# Nanobody designs against the toxin RelE

The target was the addiction module toxin RelE from Acetobacteraceae.

Target sequence: MTDISGSSDDEQKVYKVEFDDEALEEWDALDGSIRKQFLKKLQKLKHNPYSPGNALTGGLAGYYKIKLRDVGYRLVYSIEEDRIVIFVLAVGRREDSEVYAEAMSRQK

Starting nanobody, numbered sequentially along the chain: QVQLQESGGGLVQPGGSLRLSCAASGTDLSDSANGWYRQAPGKERELVASIKSDGSTKYAESVEGRFTISRDNVKNTLYLQMNSLKPEDTAMYYCRDNLFSSWGQGTQVTVSS

Modelled complex:
């Protein structure tokens, strides 16, 4: 019997967070207050990283975003279900448009 | 708050071995990738070895075959086994937790006859 109210087999999974090498440099360069805000969002996502409202489309279909609206930052991630990992592909300012371009170039 | 404490450095002759330890608190090292970095005088800090949450590892070319990174998830401790040490390995060695972007204070390794 399948559970359709959010994957029942996934309710006990806690996803790990890993970074693309270039995304890690961007993560390290963040101001600590901005990184702390992303960490709060990631801690919630570790229990269920599938978020339809944050799903990306087009060339990044299958990827997701975290938005920090008050500070204008975005984080792009994928879900590696076979390893139970949230994989961070890029982190940057929304205003530069560069975060999505960088994510596109780092798709693996 | 995250605290990382390195230990195990020291003075050793060429060809010798050392085992570095990094005890962590305030973070669970198994939640992300972690690594060992080193910085020699007058040089930039460089990655030496990393270990991912699934246990897979990556090494700098200069140390591959000689160094082994490992993690004990029960003790929440990261290790670096360094064998066949050379004078070029002389540096301050730092452990790093990627998720919190946190560094230890470092432990000195000096390889000299």
């Amino acid at each position: 019997m399948t559970d359709i109210s959010g994957s029942s087999d996934d309710e006990q999974k806690v996803y790990k967070v890993e970074f693309d090498d270039e995304a890690l440099e961007e993560w390290d360069a963040l101001d600590g207050s901005i990184r702390k805000q992303f960490l709060k969002k990631l801690q919630k996502l570790k229990h269920n990283p599938y978020s339809p409202g944050n799903a990306l489309t087009g060339g990044l279909a299958g990827y997701y975003k975290i938005k920090l609206r008050d500070v204008g930052y975005r984080l792009v991630y994928s879900i590696e279900e076979d390893r139970i990992v949230i994989f961070v592909l890029a982190v940057g300012r929304r205003e530069d448009s560069e975060v999505y371009a960088e994510a596109m170039s780092r798709q693996k | 708050q995250v605290q990382l404490q390195e230990s195990g450095g020291g003075l050793v002759q060429p060809g010798g071995s050392l085992r570095l330890s990094c005890a962590a608190s305030g973070t669970d090292l198994s939640d992300s990738a972690n690594g060992w970095y080193r910085q020699a005088p007058g040089k930039e800090r460089e990655l030496v070895a990393s270990i991912k949450s699934d246990g897979s590892t990556k090494y700098a070319e200069s140390v591959e075959g000689r160094f082994t990174i490992s993690r004990d998830n029960v003790k929440n401790t990261l290790y670096l086994q360094m064998n066949s040490l050379k004078p070029e390995d002389t540096a301050m060695y730092y452990c790093r937790d990627n998720l919190f972007s946190s560094w230890g204070q470092g432990t000195q390794v000096t390889v000299s006859s």

All structures and binding outcomes here were computed, and none was checked by experiment.

Design 1. S30D and D31V, in CDR1 of the starting nanobody, were expected to hurt binding. D31 had formed salt bridges with target K16 and K46 and a backbone-to-backbone hydrogen bond with target V17, whereas valine held no stable contact. Position 30 stayed peripheral. The nanobody shifted, bringing its D28 and L29 against target K46 but losing contacts made by its S32, K52 and S53. The starting sequence remained the working design.

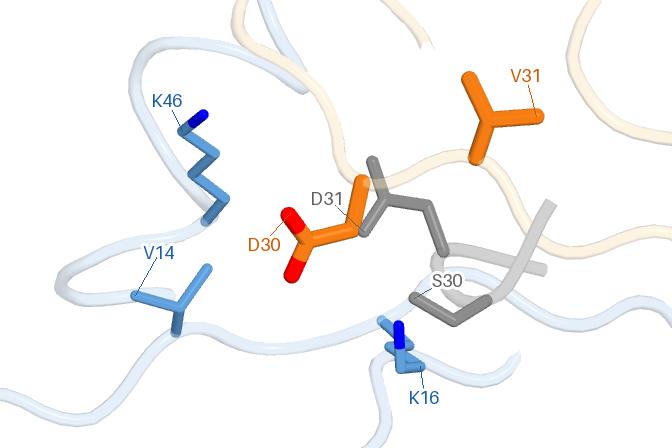
S30D and D31V near target V14, K16 and K46, with old side chains in gray, new ones in orange and target residues in blue. Dashes in these pictures mark polar contacts in a single prediction; some don't hold up in repeat predictions, and the text doesn't count them.

Design 2. With N98V and L99M in CDR3, the nanobody was predicted to bind far worse. N98 had rested against target L24, L99 had nestled among target V17, F19 and L39, and both had made backbone hydrogen bonds to target W27. The variant could not be placed reliably, so neither edit could be singled out.

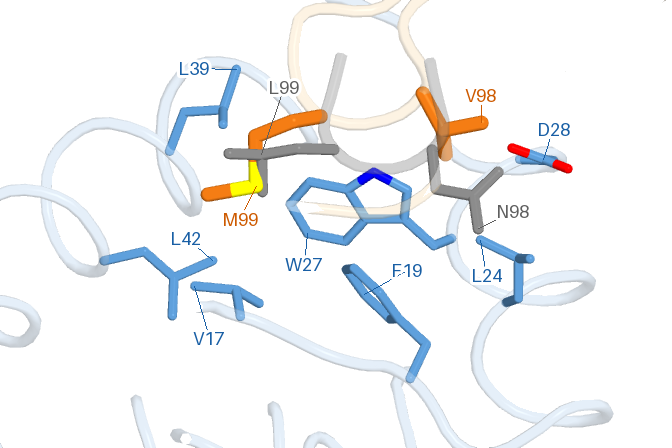
N98V and L99M with target V17, F19, L24, W27 and L39.

Design 3. S32Y in CDR1 and N98F in CDR3 were expected to hurt greatly. No dependable binding arrangement emerged. S32 had hydrogen-bonded to the backbone of target V17, and a large ring may not have fitted so close to that strand, although its effect was not separated from that of N98F.

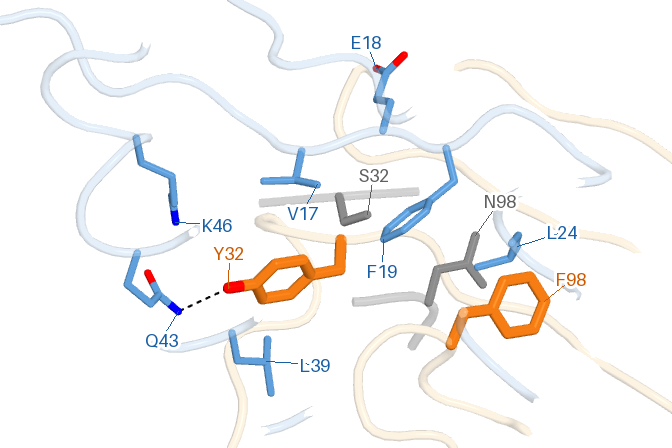
S32Y and N98F with target V17, E18, F19 and L24.

Design 4. K52A in CDR2 and F100Y in CDR3 left predicted binding about the same. Alanine gave up most of the lysine's contact with target E18, while tyrosine lay against target L39 as phenylalanine had. The pair was tolerated but not kept.

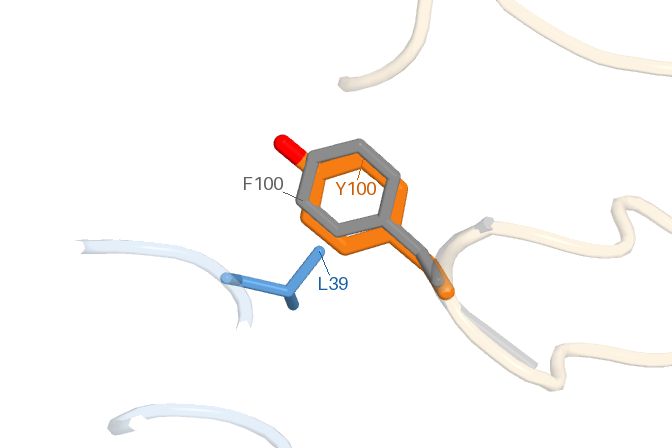
F100Y beside target L39.

Design 5. The nanobody carrying A33S in CDR1 and S101A in CDR3 was predicted to bind better. A33 had only grazed target V17 and E18, but serine supplied a hydroxyl that hydrogen-bonded to E18. At position 101, alanine lost a hydrogen bond to target D28 and stayed against target R35. The new bond was a plausible source of the gain, though neither edit was tested alone. This became the working design.

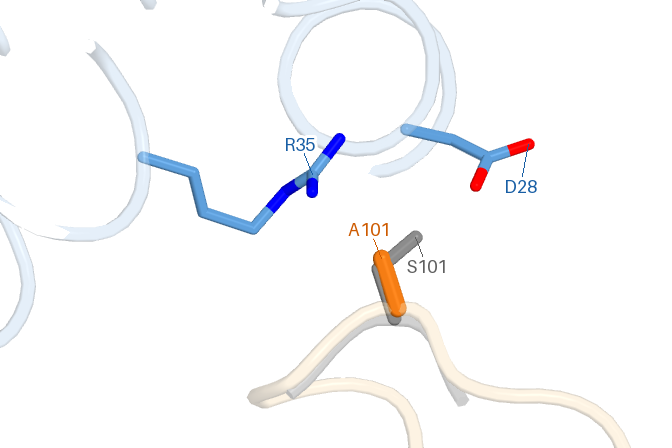
S101A with target D28 and R35.

Design 6. N98T in CDR3 was expected to hurt. The backbone hydrogen bond to target W27 survived, but threonine leaned on target F19 instead of L24. A short side chain that branches near the backbone may have been poorly shaped to reach L24 on the target's helix.

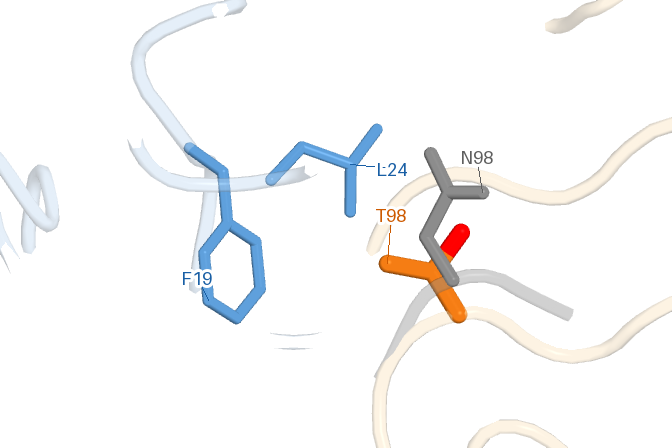
N98T with target F19 and L24.

Design 7. K52S in CDR2 made no appreciable difference to predicted binding. Lysine had lain against target E18 while holding its positive charge near that of target R83. Serine removed the like-charge pairing and most of the E18 contact, and the binder's S33 gained a backbone hydrogen bond to E18. These effects may have cancelled out, and the working design was unchanged.

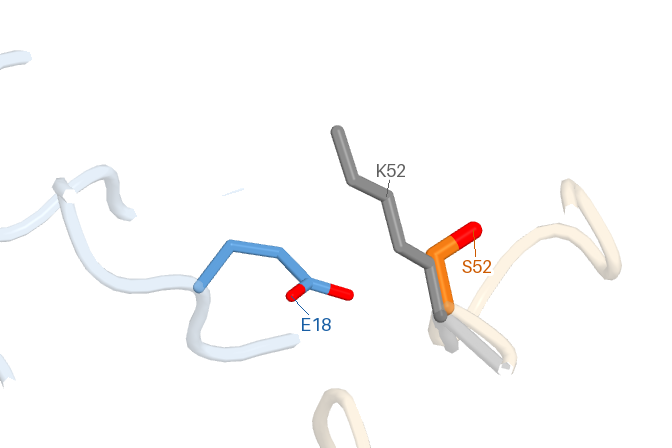
K52S beside target E18.

Design 8. Combining K52N in CDR2 with F100I in CDR3 gave a design predicted to bind worse. Asparagine only brushed target E18, and isoleucine still met target L39. Since serine had given up the same E18 contact without penalty, losing the aromatic ring at 100 was a possible cause, but the contacts did not settle it.

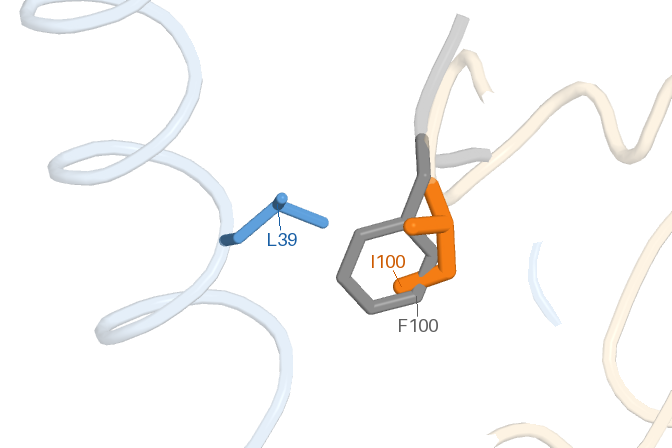
F100I beside target L39.

Design 9. S32F in CDR1 and S53N in CDR2 were expected to hurt severely. Both serines had sat close to one target strand, with S32 bonding to the V17 backbone and S53 touching K16 and bonding to E18. The variant had no trustworthy placement. Crowding by either larger side chain could have explained this.

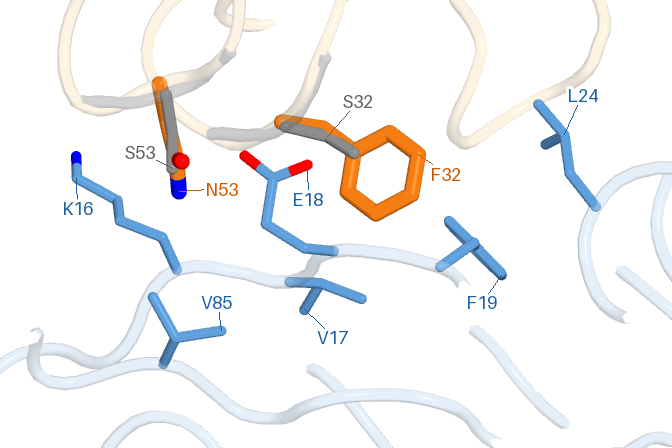
S32F and S53N, laid onto the earlier design's pose, with target K16, V17, E18 and F19.

Design 10. With S30R in CDR1 and D54S in CDR2, binding was predicted to be worse. Arginine, like serine before it, made only glancing contact with target K16. D54S removed the salt bridge to target R83, and the binder's D31 lost its bridge to K16. Adding positive charge and removing negative charge probably suited these basic target residues poorly.

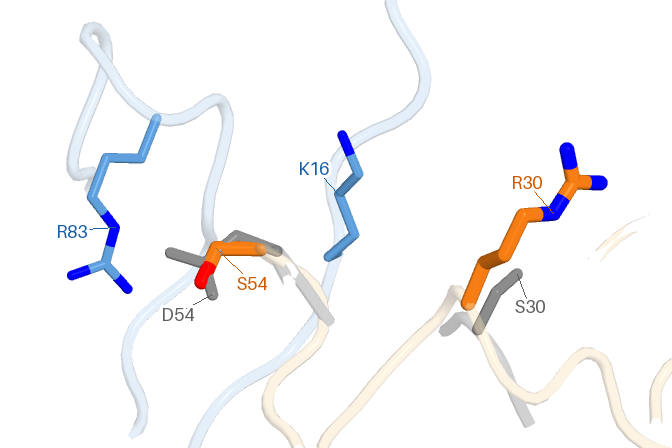
S30R and D54S with target K16 and R83.

Design 11. N98Y in CDR3 was expected to help. Tyrosine kept both the contact with target L24 and the backbone hydrogen bond to target W27, so no new partner explained the gain. Its ring may have covered the leucine's nonpolar surface better than asparagine or threonine could. The result also cast suspicion on S32Y, more than the aromatic N98F, in design 3. N98Y joined the working design.

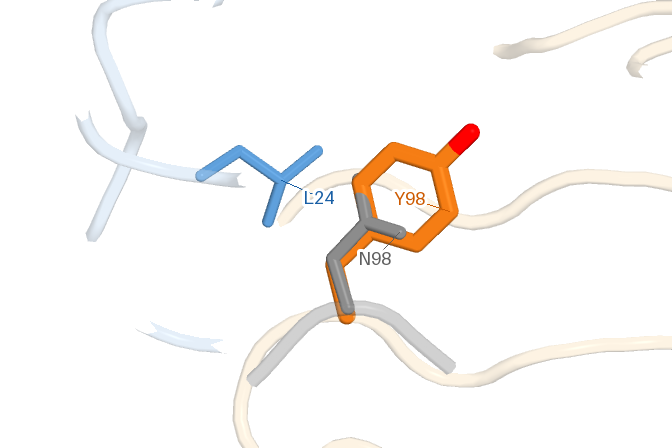
N98Y beside target L24.

Design 12. The CDR1 edits D31Y and S32R produced a nanobody predicted to bind much worse. It could not be positioned with any certainty. The edits removed the acid that had paired with target K16 and K46 and the small serine that had bonded to target V17. Both bulk and added positive charge may have interfered.

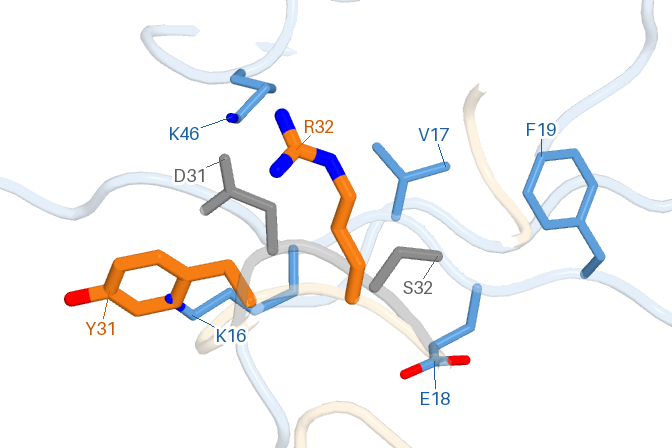
D31Y and S32R, laid onto the earlier design's pose, with target K16, V17, E18 and K46.

Design 13. A101L in CDR3 was expected to hurt. Leucine reached target W27 and D28 as well as R35, which alanine had already contacted, but the binder's S30 lost a backbone hydrogen bond to target K16. Despite touching more of the target, the larger side chain may have disturbed how the nanobody sat.

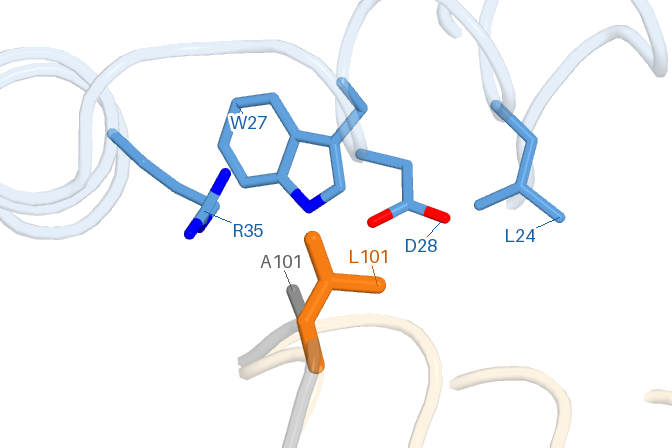
A101L with target L24, W27, D28 and R35.

Design 14. After S53G in CDR2, the nanobody was predicted to bind worse. Glycine retained the backbone hydrogen bond to target E18 but lost the side-chain bond to it and the contact with target K16. The salt bridge from binder D31 to K16 also disappeared. The serine side chain thus appeared to help hold both CDR1 and CDR2 against this strand.

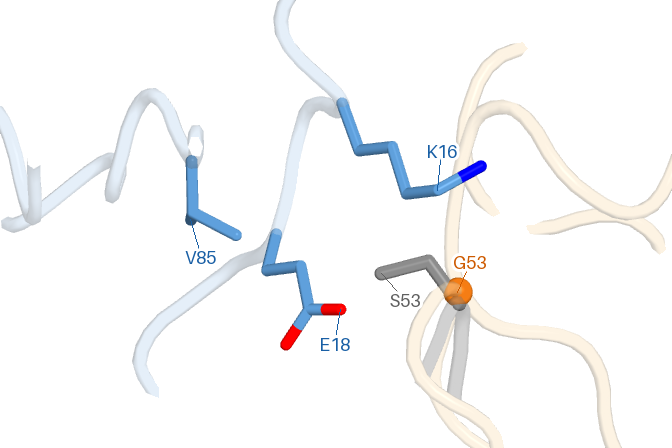
S53G with target K16, E18 and V85.

Design 15. D31G in CDR1 and F100Y in CDR3 were together expected to neither help nor hurt. Glycine lost the salt bridges to target K16 and K46 but, unlike valine in design 1, preserved the backbone pairing with target V17. Tyrosine stayed against target L39 and added a hydrogen bond to target Q43. That bond may have offset the loss, or the backbone pairing may have mattered more than the charge. The pair was not adopted.

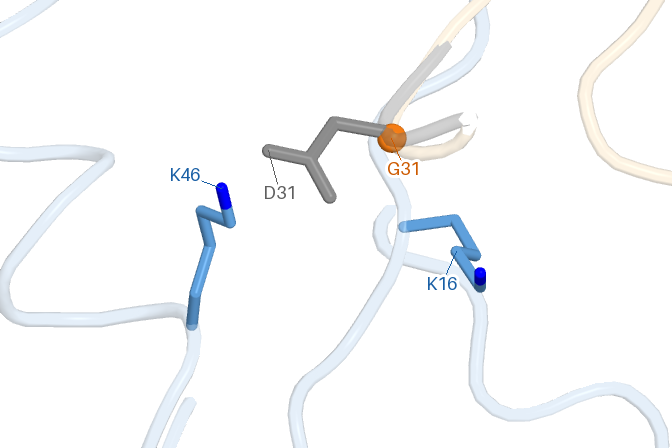
D31G with target K16 and K46.

Design 16. K52S in CDR2 together with F100Y in CDR3 gave a design predicted to bind better. Serine removed the positive charge near target R83 and only skimmed target E18, while tyrosine maintained the contact with target L39. Elsewhere, binder R96 gained contact with target L24 and a salt bridge to target E25, and binder Y98 reached target F19, although binder S30 lost its backbone bond to target K16. K52S alone had been neutral before Y98 was present, so the benefit may have depended on the combination. Both edits entered the working design.

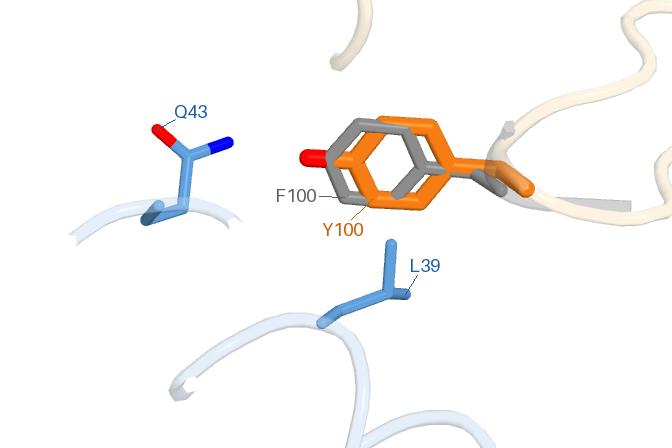
F100Y with target L39 and Q43.

Design 17. S53K in CDR2 was expected to hurt badly. Serine had fitted against target K16 and bonded to target E18, but with lysine no credible complex was found. Although lysine could in principle pair with E18, it was probably too long for the space and may have been repelled by target K16 and R83. The edit was dropped.

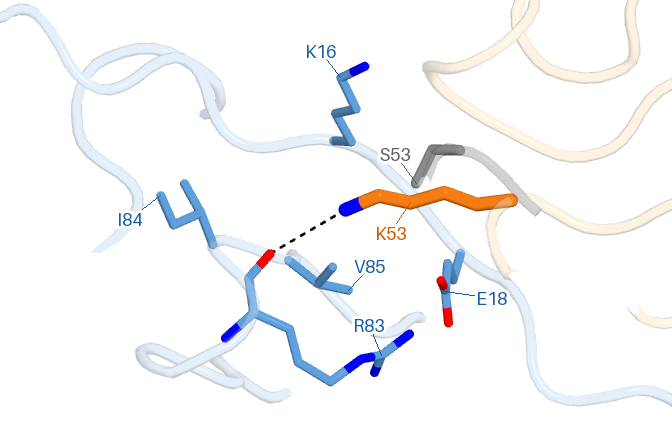
S53K with target K16, E18, R83 and V85.

The best design overall was design 16, which carried A33S, K52S, N98Y, F100Y and S101A. It was predicted to bind far better than the starting nanobody, and its interface was modelled with confidence.

Final sequence: QVQLQESGGGLVQPGGSLRLSCAASGTDLSDSSNGWYRQAPGKERELVASISSDGSTKYAESVEGRFTISRDNVKNTLYLQMNSLKPEDTAMYYCRDYLYASWGQGTQVTVSS

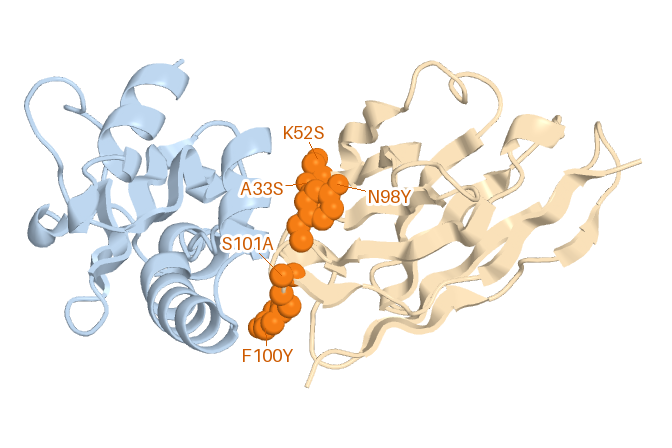
The whole final complex, with the target in pale blue, the binder in pale orange and side chains that differ from the start as orange spheres.

Along the target's K16 to F19 strand, the predictions favored small polar binder residues: S32 bonding to the V17 backbone, and S33 and S53 bonding to E18. Acids suited the surrounding basic residues, with binder D31 facing target K16 and K46 and binder D54 facing target R83. The charge at 31 could be spared in one design that kept the backbone pairing with V17.

In CDR3, the predictions favored tyrosine at 98 against target F19 and L24, and an aromatic ring at 100 against target L39. The best design also retained L99 among target V17, F19 and L39, backbone bonds from 98 and 99 to target W27, and R96 opposite target E25 and D28. Serine at 52 and alanine at 101 were favored in combination with other edits. The predictions argued against glycine or lysine at 53, threonine at 98 and leucine at 101. From paired edits only, they also discouraged valine at 31, bulky residues at 32 and loss of the acid at 54.